Nanobody edits against a VapB-type antitoxin

The target is a VapB-type antitoxin from Thermoprotei: MEPIKIKLSTGREVEINDDTVKILNKYVRTQMTLEELAKELGLNGWEEAYDLIKQVPAWIMWYPETIYKRS

The starting nanobody, numbered sequentially along its chain: QVQLQESGGGVVGPGGSLRLACAFSGRTDGIFSVAWFRQTPGEERDFVAAIRWSDGDASYGDFVEGRFTITRDNAKNTVNLQMNFLKPEDTADYYCAAAVFDREGRLSSYWGQGTQVTVSS

In silico complex, binder last:
């Protein structure tokens, strides 16, 4: 899977890799707030997390943990 | 709460077409993204397609191979899945799901009951 890089309006660049996908999938499946998502991703506050998820391709937010991690 | 209702499933021959619809009701003002999944008995749900609500950007599972198109209709509060060139392996229950923000910024998933698509050989 080719890594996707997303540049936030703050200038921060976030790489979407296997670990990031797991955290995003957890966000979709649980009752995490945007602030909690930001903490797990190492982002500056809920505003950066919101900016990130608005740019993430939709399939990444929805695809379950089984994407390529199972053989 | 958001409620989702799928429609448009049915039986079709190989190479045929079907158009699925997902209608939203209840609190729809926080919809972030909508997706279609499919499932056969005993299997995990497979990702079919998703659409980003803000700009309509669409993504598809690899098996789609350009045959399906997801679109949204803001006026009708619906999302559609146009399925063309259907194959027997596309036979499944198709579910729509919505990721919706609450007022506290939590993202919750809501699922429809499913609509059966059968492609008989």
């Amino acid at each position: 899977m080719e890594p996707i890089k997303i540049k936030l309006s703050t200038g921060r660049e976030v790489e979407i890799n296997d670990d990031t996908v797991k955290i995003l999938n957890k966000y979709v499946r649980t009752q995490m707030t945007l602030e909690e998502l930001a903490k797990e991703l190492g982002l500056n506050g809920w505003e950066e997390a919101y900016d990130l998820i608005k740019q993430v391709p939709a399939w990444i937010m929805w695809y379950p943990e089984t994407i390529y991690k199972r053989s | 709460q958001v409620q989702l209702q799928e429609s448009g499933g049915g039986v079709v021959g190989p190479g045929g077409s079907l158009r699925l619809a997902c209608a939203f009701s209840g609190r729809t003002d926080g919809i972030f993204s909508v997706a279609w999944f499919r499932q056969t008995p005993g299997e995990e749900r497979d990702f079919v397609a998703a659409i980003r609500w803000s700009d309509g950007d669409a993504s598809y599972g690899d098996f789609v191979e350009g045959r399906f198109t997801i679109t949204r209709d803001n006026a009708k509060n619906t999302v559609n899945l146009q399925m063309n060139f259907l194959k027997p392996e596309d036979t499944a229950d198709y579910y729509c799901a919505a990721a919706v923000f609450d007022r506290e910024g939590r993202l919750s998933s809501y699922w429809g009951q499913g609509t059966q698509v059968t492609v008989s050989s």

All structures and binding effects described here are computed, not measured.

The first mutant, F32->I + S33->M in CDR1, is predicted to destabilize the complex. In the starting binder, F32 lies against target I53, K54 and M61, while S33 touches target W62 and hydrogen-bonds to it. The mutant cannot be placed reliably. Trading a small hydroxyl for a long methionine may spoil the fit to the indole, but the two edits are not separated.

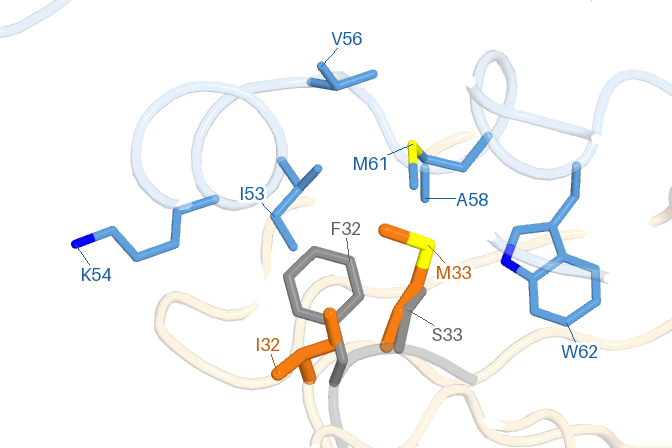
Binder F32->I + S33->M near target I53, K54, M61 and W62, with old side chains gray, new ones orange and target residues blue. Throughout, dashed lines are the polar contacts of just the one model drawn; some don't hold up in repeat predictions, and the text doesn't count them.

V34->A is predicted to leave stability about the same. This CDR1 residue only grazes target W62 with either side chain, so there is presumably little contact to lose. The starting design remains the running best.

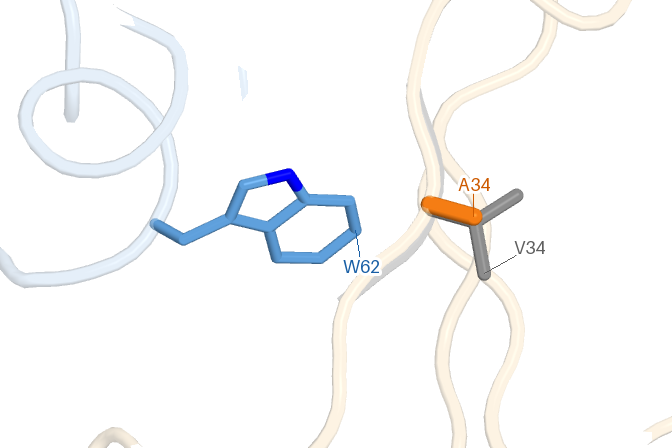
Binder V34->A beside target W62.

With V34->I, predicted stability is essentially unchanged. Isoleucine also just brushes target W62, and a new contact between binder F37 and target I67 brings no evident benefit. The edit is not kept.

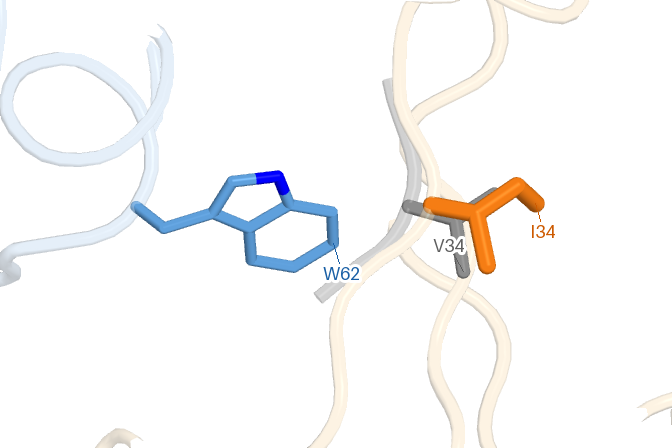
Binder V34->I beside target W62.

F32->N + I51->L + A98->V + S108->T is predicted to stabilize the complex and becomes the running best. The contacts do not explain why. Binder N32 gives up most of the phenylalanine's packing, T108 loses the serine's hydrogen bond to target Q31, and L51 and V98 stay in marginal contact with target A58 and W62, respectively. All four edits go forward, with none singled out for credit.

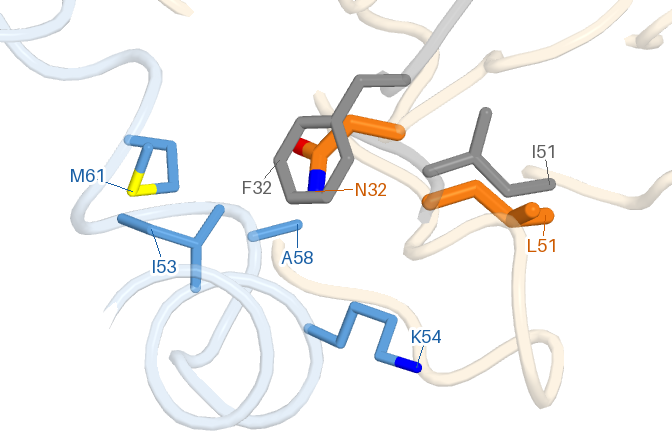
Binder F32->N and I51->L with target I53, K54, A58 and M61.

In CDR3, F101->T + L107->D is predicted to destabilize the complex severely. In the running best, F101 covers target L34, Y50 and I53, and L107 rests on target Y27 and V28. No dependable binding mode emerges for the mutant. A small polar group and a carboxylate are probably poor partners for these hydrophobic surfaces.

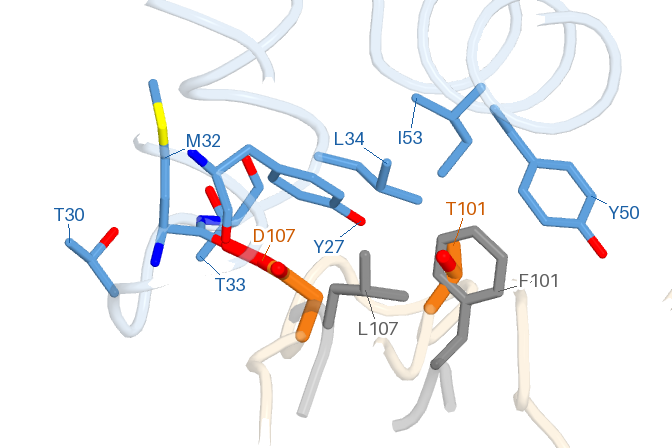
Binder F101->T + L107->D with target Y27, L34, Y50 and I53.

A large destabilization is predicted for S33->L + V98->M. Binder V98 hardly reaches target W62, whereas S33 makes a hydrogen bond to it that a leucine side chain cannot supply. That points to position 33, as in the first mutant, although the geometry is uncertain and M98 may contribute.

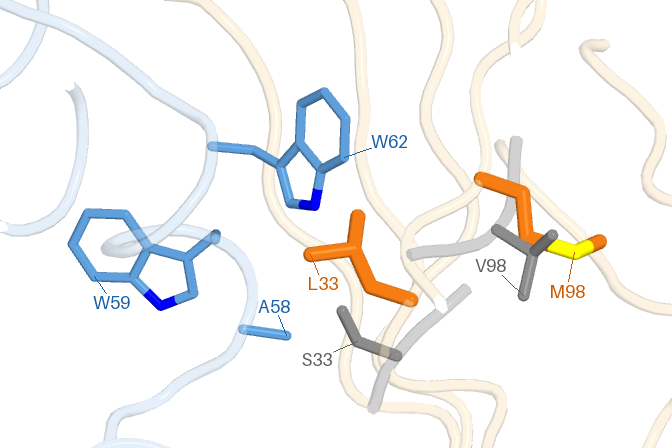
Binder S33->L + V98->M with target A58, W59 and W62.

G105->W, in CDR3, is predicted to destabilize the complex. The tryptophan keeps the backbone hydrogen bond to target Y27 and packs against target L34 and Y50, but the main-chain bond with L34 disappears. Binder F101, R106 and L107 also lose packing on target L34, T33 and V28, respectively. The bulky ring seems to unsettle its own loop, and a new contact between binder W111 and target W62 does not compensate.

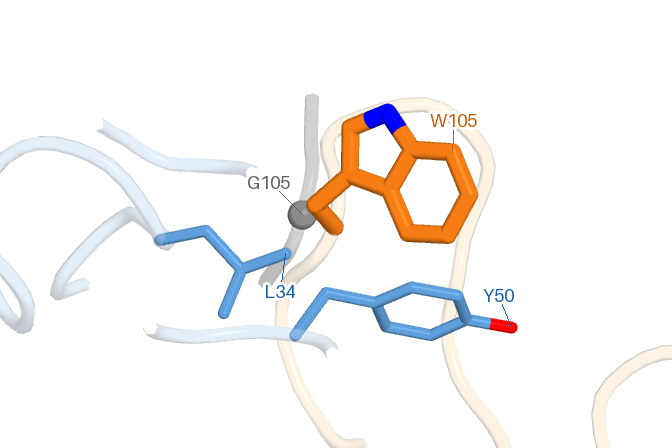
Binder G105->W with target L34 and Y50.

V34->A + A99->L is predicted to stabilize the complex, and both edits join the running best. In CDR3, A99 touches only target W62, while leucine spans target V28, M61 and W62. Binder W111 gains contact with W62 too, although binder L107 leaves V28. Better filling of this hydrophobic patch is the likely cause, since V34->A alone is neutral in the starting design.

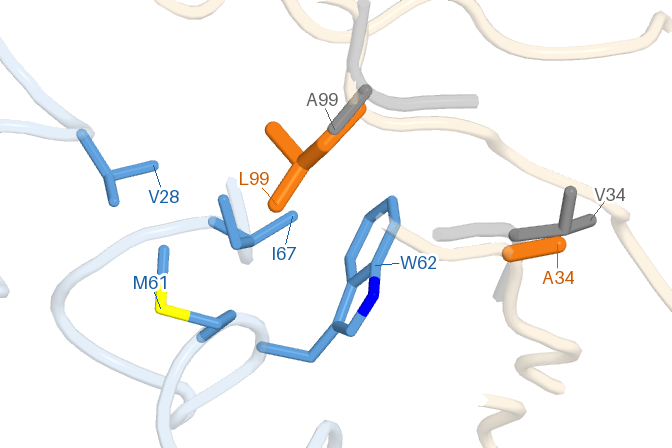
Binder V34->A + A99->L with target V28, M61 and W62.

The pair A35->Y + R52->K is predicted to destabilize the complex. Binder Y35, in CDR1, adds packing and a hydrogen bond at target A58. In CDR2, K52 exchanges the arginine's bond to the target Q55 backbone for bonds to the backbones of I53 and V56. However, target W62 loses its hydrogen bond with binder S33 and its packing with binder A97. The new contacts may not repay this disturbance around the indole.

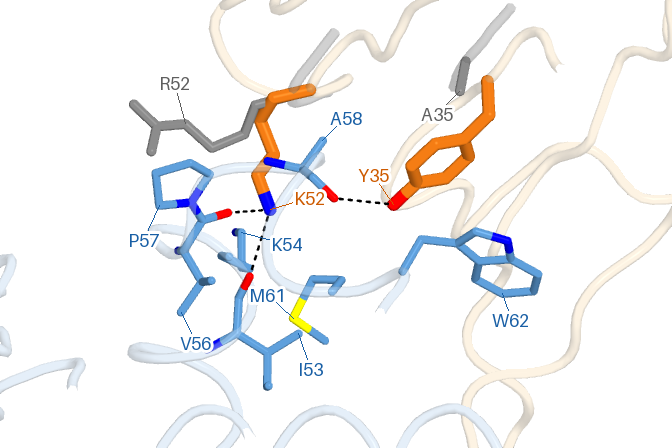
Binder A35->Y + R52->K with target I53, V56, A58 and W62.

For R52->E + V98->L, the prediction is a strongly destabilized complex. Binder R52 lies along target Q55 and hydrogen-bonds to its backbone, while V98 is peripheral. The mutant has no trustworthy placement, but a carboxylate cannot donate to backbone carbonyls as arginine does, which could account for the loss.

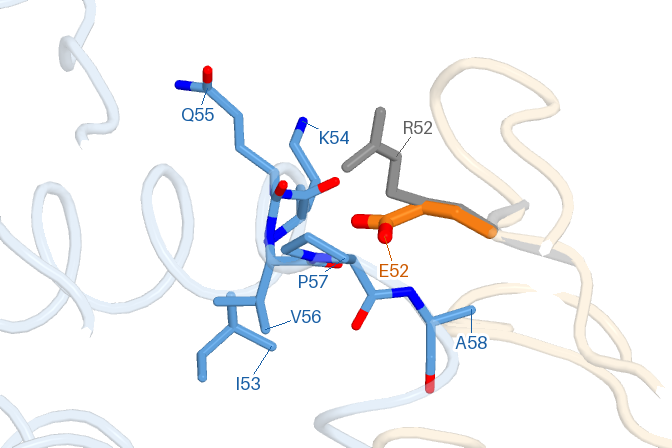
Binder R52->E, superimposed on the running best's pose, with target K54, Q55 and V56.

A35->Y + R52->K + S59->A + G105->Q is predicted to destabilize the complex greatly. Binder Y35 and K52 behave much as before, and the S33 and A97 interactions with target W62 are again lost, now along with binder S54's bond to the target K54 backbone. Binder A59 still meets target W59, and Q105 adds contacts with target L34. Added contacts evidently guarantee nothing, and the blame cannot be assigned to one edit.

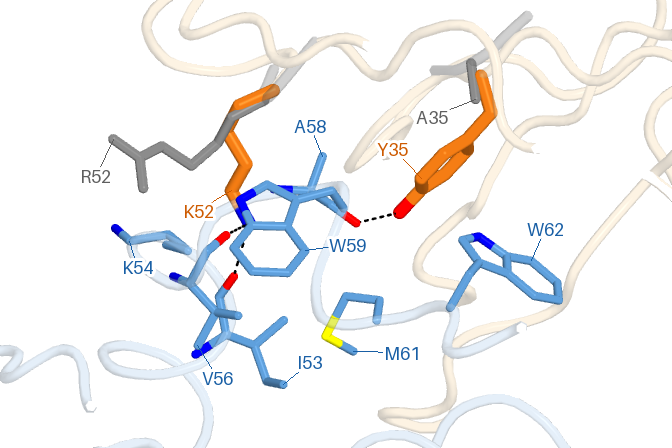
Binder A35->Y and R52->K with target I53, V56, A58, W59 and W62.

The single edit S59->V is predicted to destabilize the complex sharply. This CDR2 residue still touches target W59, but binder F47, A50 and R52 lose their packing against target W59, A58 and Q55, respectively. The branched side chain may hold this whole stretch of the target slightly away.

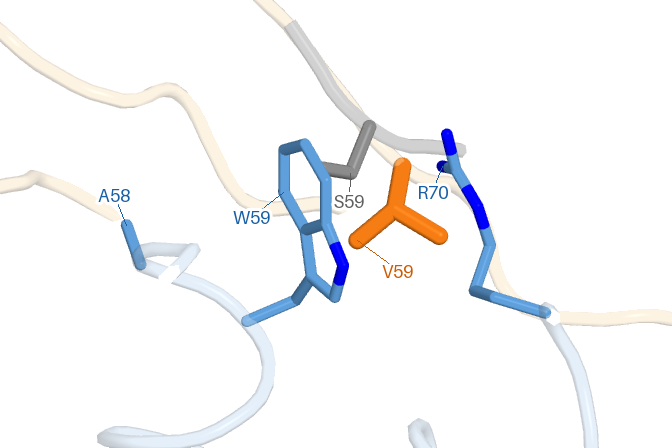
Binder S59->V with target A58, W59 and R70.

S33->V + R52->Q + S54->Y + R106->M gives a large predicted destabilization. In the running best, these side chains hydrogen-bond to target W62 and to the backbones of target Q55, K54 and Q31, respectively. The mutant's pose is unresolved, though altering so many polar anchors across all three loops is a plausible cause.

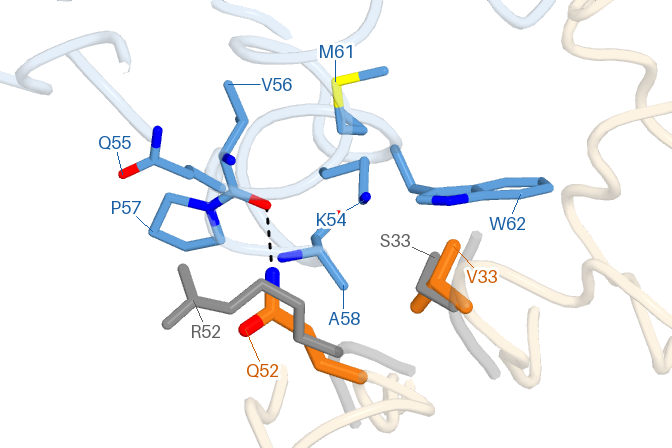
Binder S33->V and R52->Q with target K54, Q55, A58 and W62.

A50->L, in CDR2, is predicted to destabilize the complex heavily. The binder's alanine sits directly against target A58, and with leucine no convincing pose is found. Two alanines in contact suggest a close approach with no room for a longer side chain.

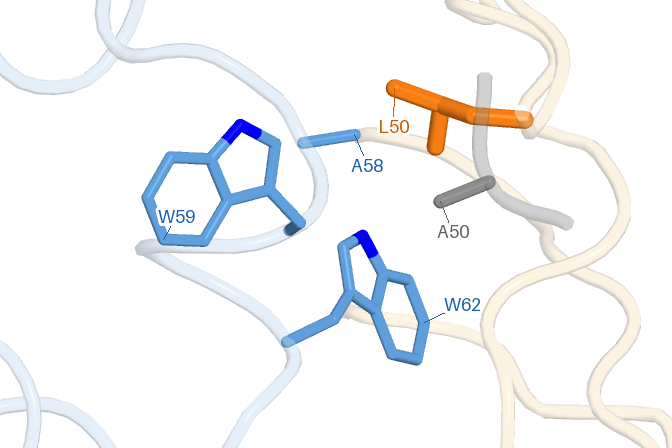
Binder A50->L with target A58, W59 and W62.

L99->F + E104->S makes no appreciable difference to predicted stability and is not kept. Binder F99 covers the same target residues as leucine, V28, M61 and W62, so this patch appears to accept either hydrophobe. Binder position 104 only skims target T33 and L34, with or without its charge.

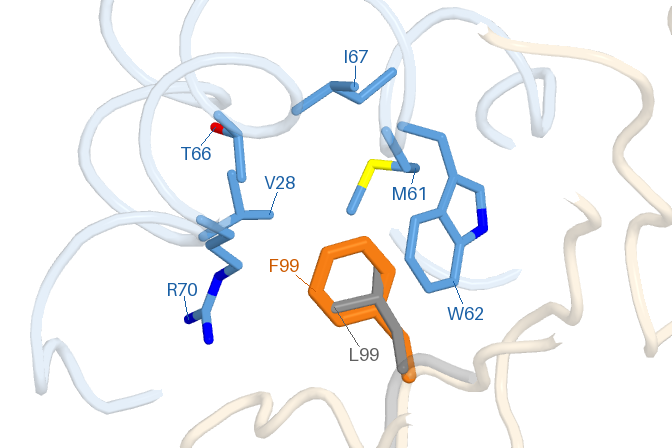
Binder L99->F with target V28, M61 and W62.

V98->A, which restores the starting residue, is predicted to stabilize the complex and gives a new running best. Both side chains scarcely touch target W62, so the contacts offer no explanation. Alanine may simply suit the base of CDR3 better, and the earlier four-edit gain probably owes little to valine.

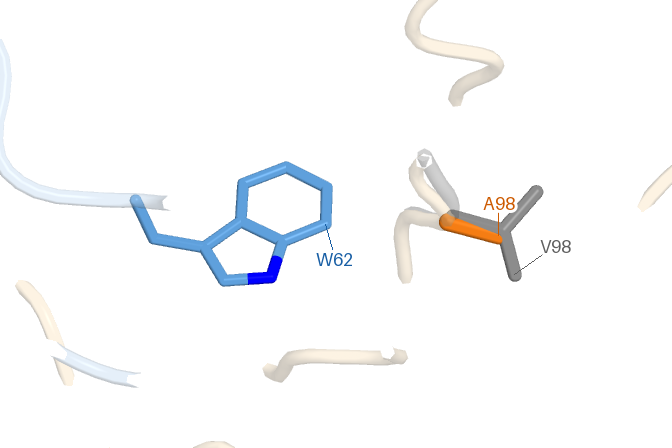
Binder V98->A beside target W62.

With L51->I + F101->L, the complex is predicted to be about as stable as before, so the running best stands. Binder position 51 remains at the fringe of target A58. Binder L101 loses target I53 but holds L34 and Y50, which seems to be enough.

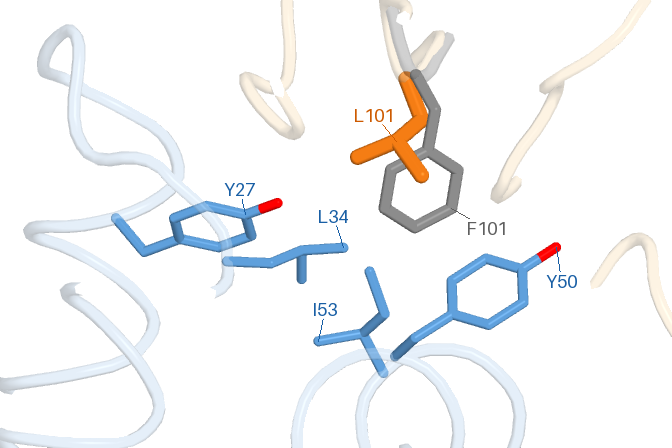
Binder F101->L with target Y27, L34, Y50 and I53.

The best design overall carries F32->N + V34->A + I51->L + A99->L + S108->T. It is predicted to form a much more stable complex than the starting nanobody, with moderate confidence in the modelled interface.

Its sequence is: QVQLQESGGGVVGPGGSLRLACAFSGRTDGINSAAWFRQTPGEERDFVAALRWSDGDASYGDFVEGRFTITRDNAKNTVNLQMNFLKPEDTADYYCAALVFDREGRLTSYWGQGTQVTVSS

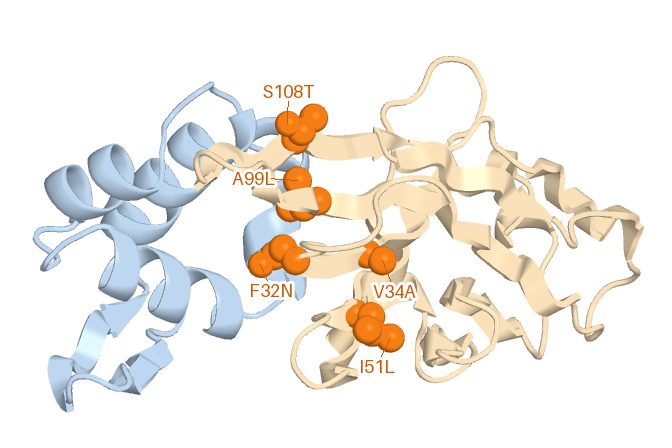
The whole final complex, with the target pale blue, the binder pale orange and side chains that differ from the start as orange spheres.

The predictions favor a binder that encloses target W62, with a hydrogen bond from S33, small side chains at A35 and A97, and the framework aromatics F37 and W111. They favor leucine or phenylalanine at binder position 99 to reach target V28 and M61, either of the same two at 101 for target L34 and Y50, and a hydrophobe such as L107 against target Y27. Where target A58 and W59 approach, the binder does best with small A50 and S59 beside F47. Around this core, binder N32, R52, S54 and R106 hydrogen-bond to the target backbone, G105 bonds through its own main chain, and alanine is preferred to valine at 98.

The clearest things to avoid are larger side chains at binder positions 50, 59 and 105, each predicted to destabilize the complex on its own. On the weaker evidence of combined edits, the predictions also disfavor hydrophobic replacements for S33, tyrosine at 35, loss of R52, and polar or charged residues at 101 and 107.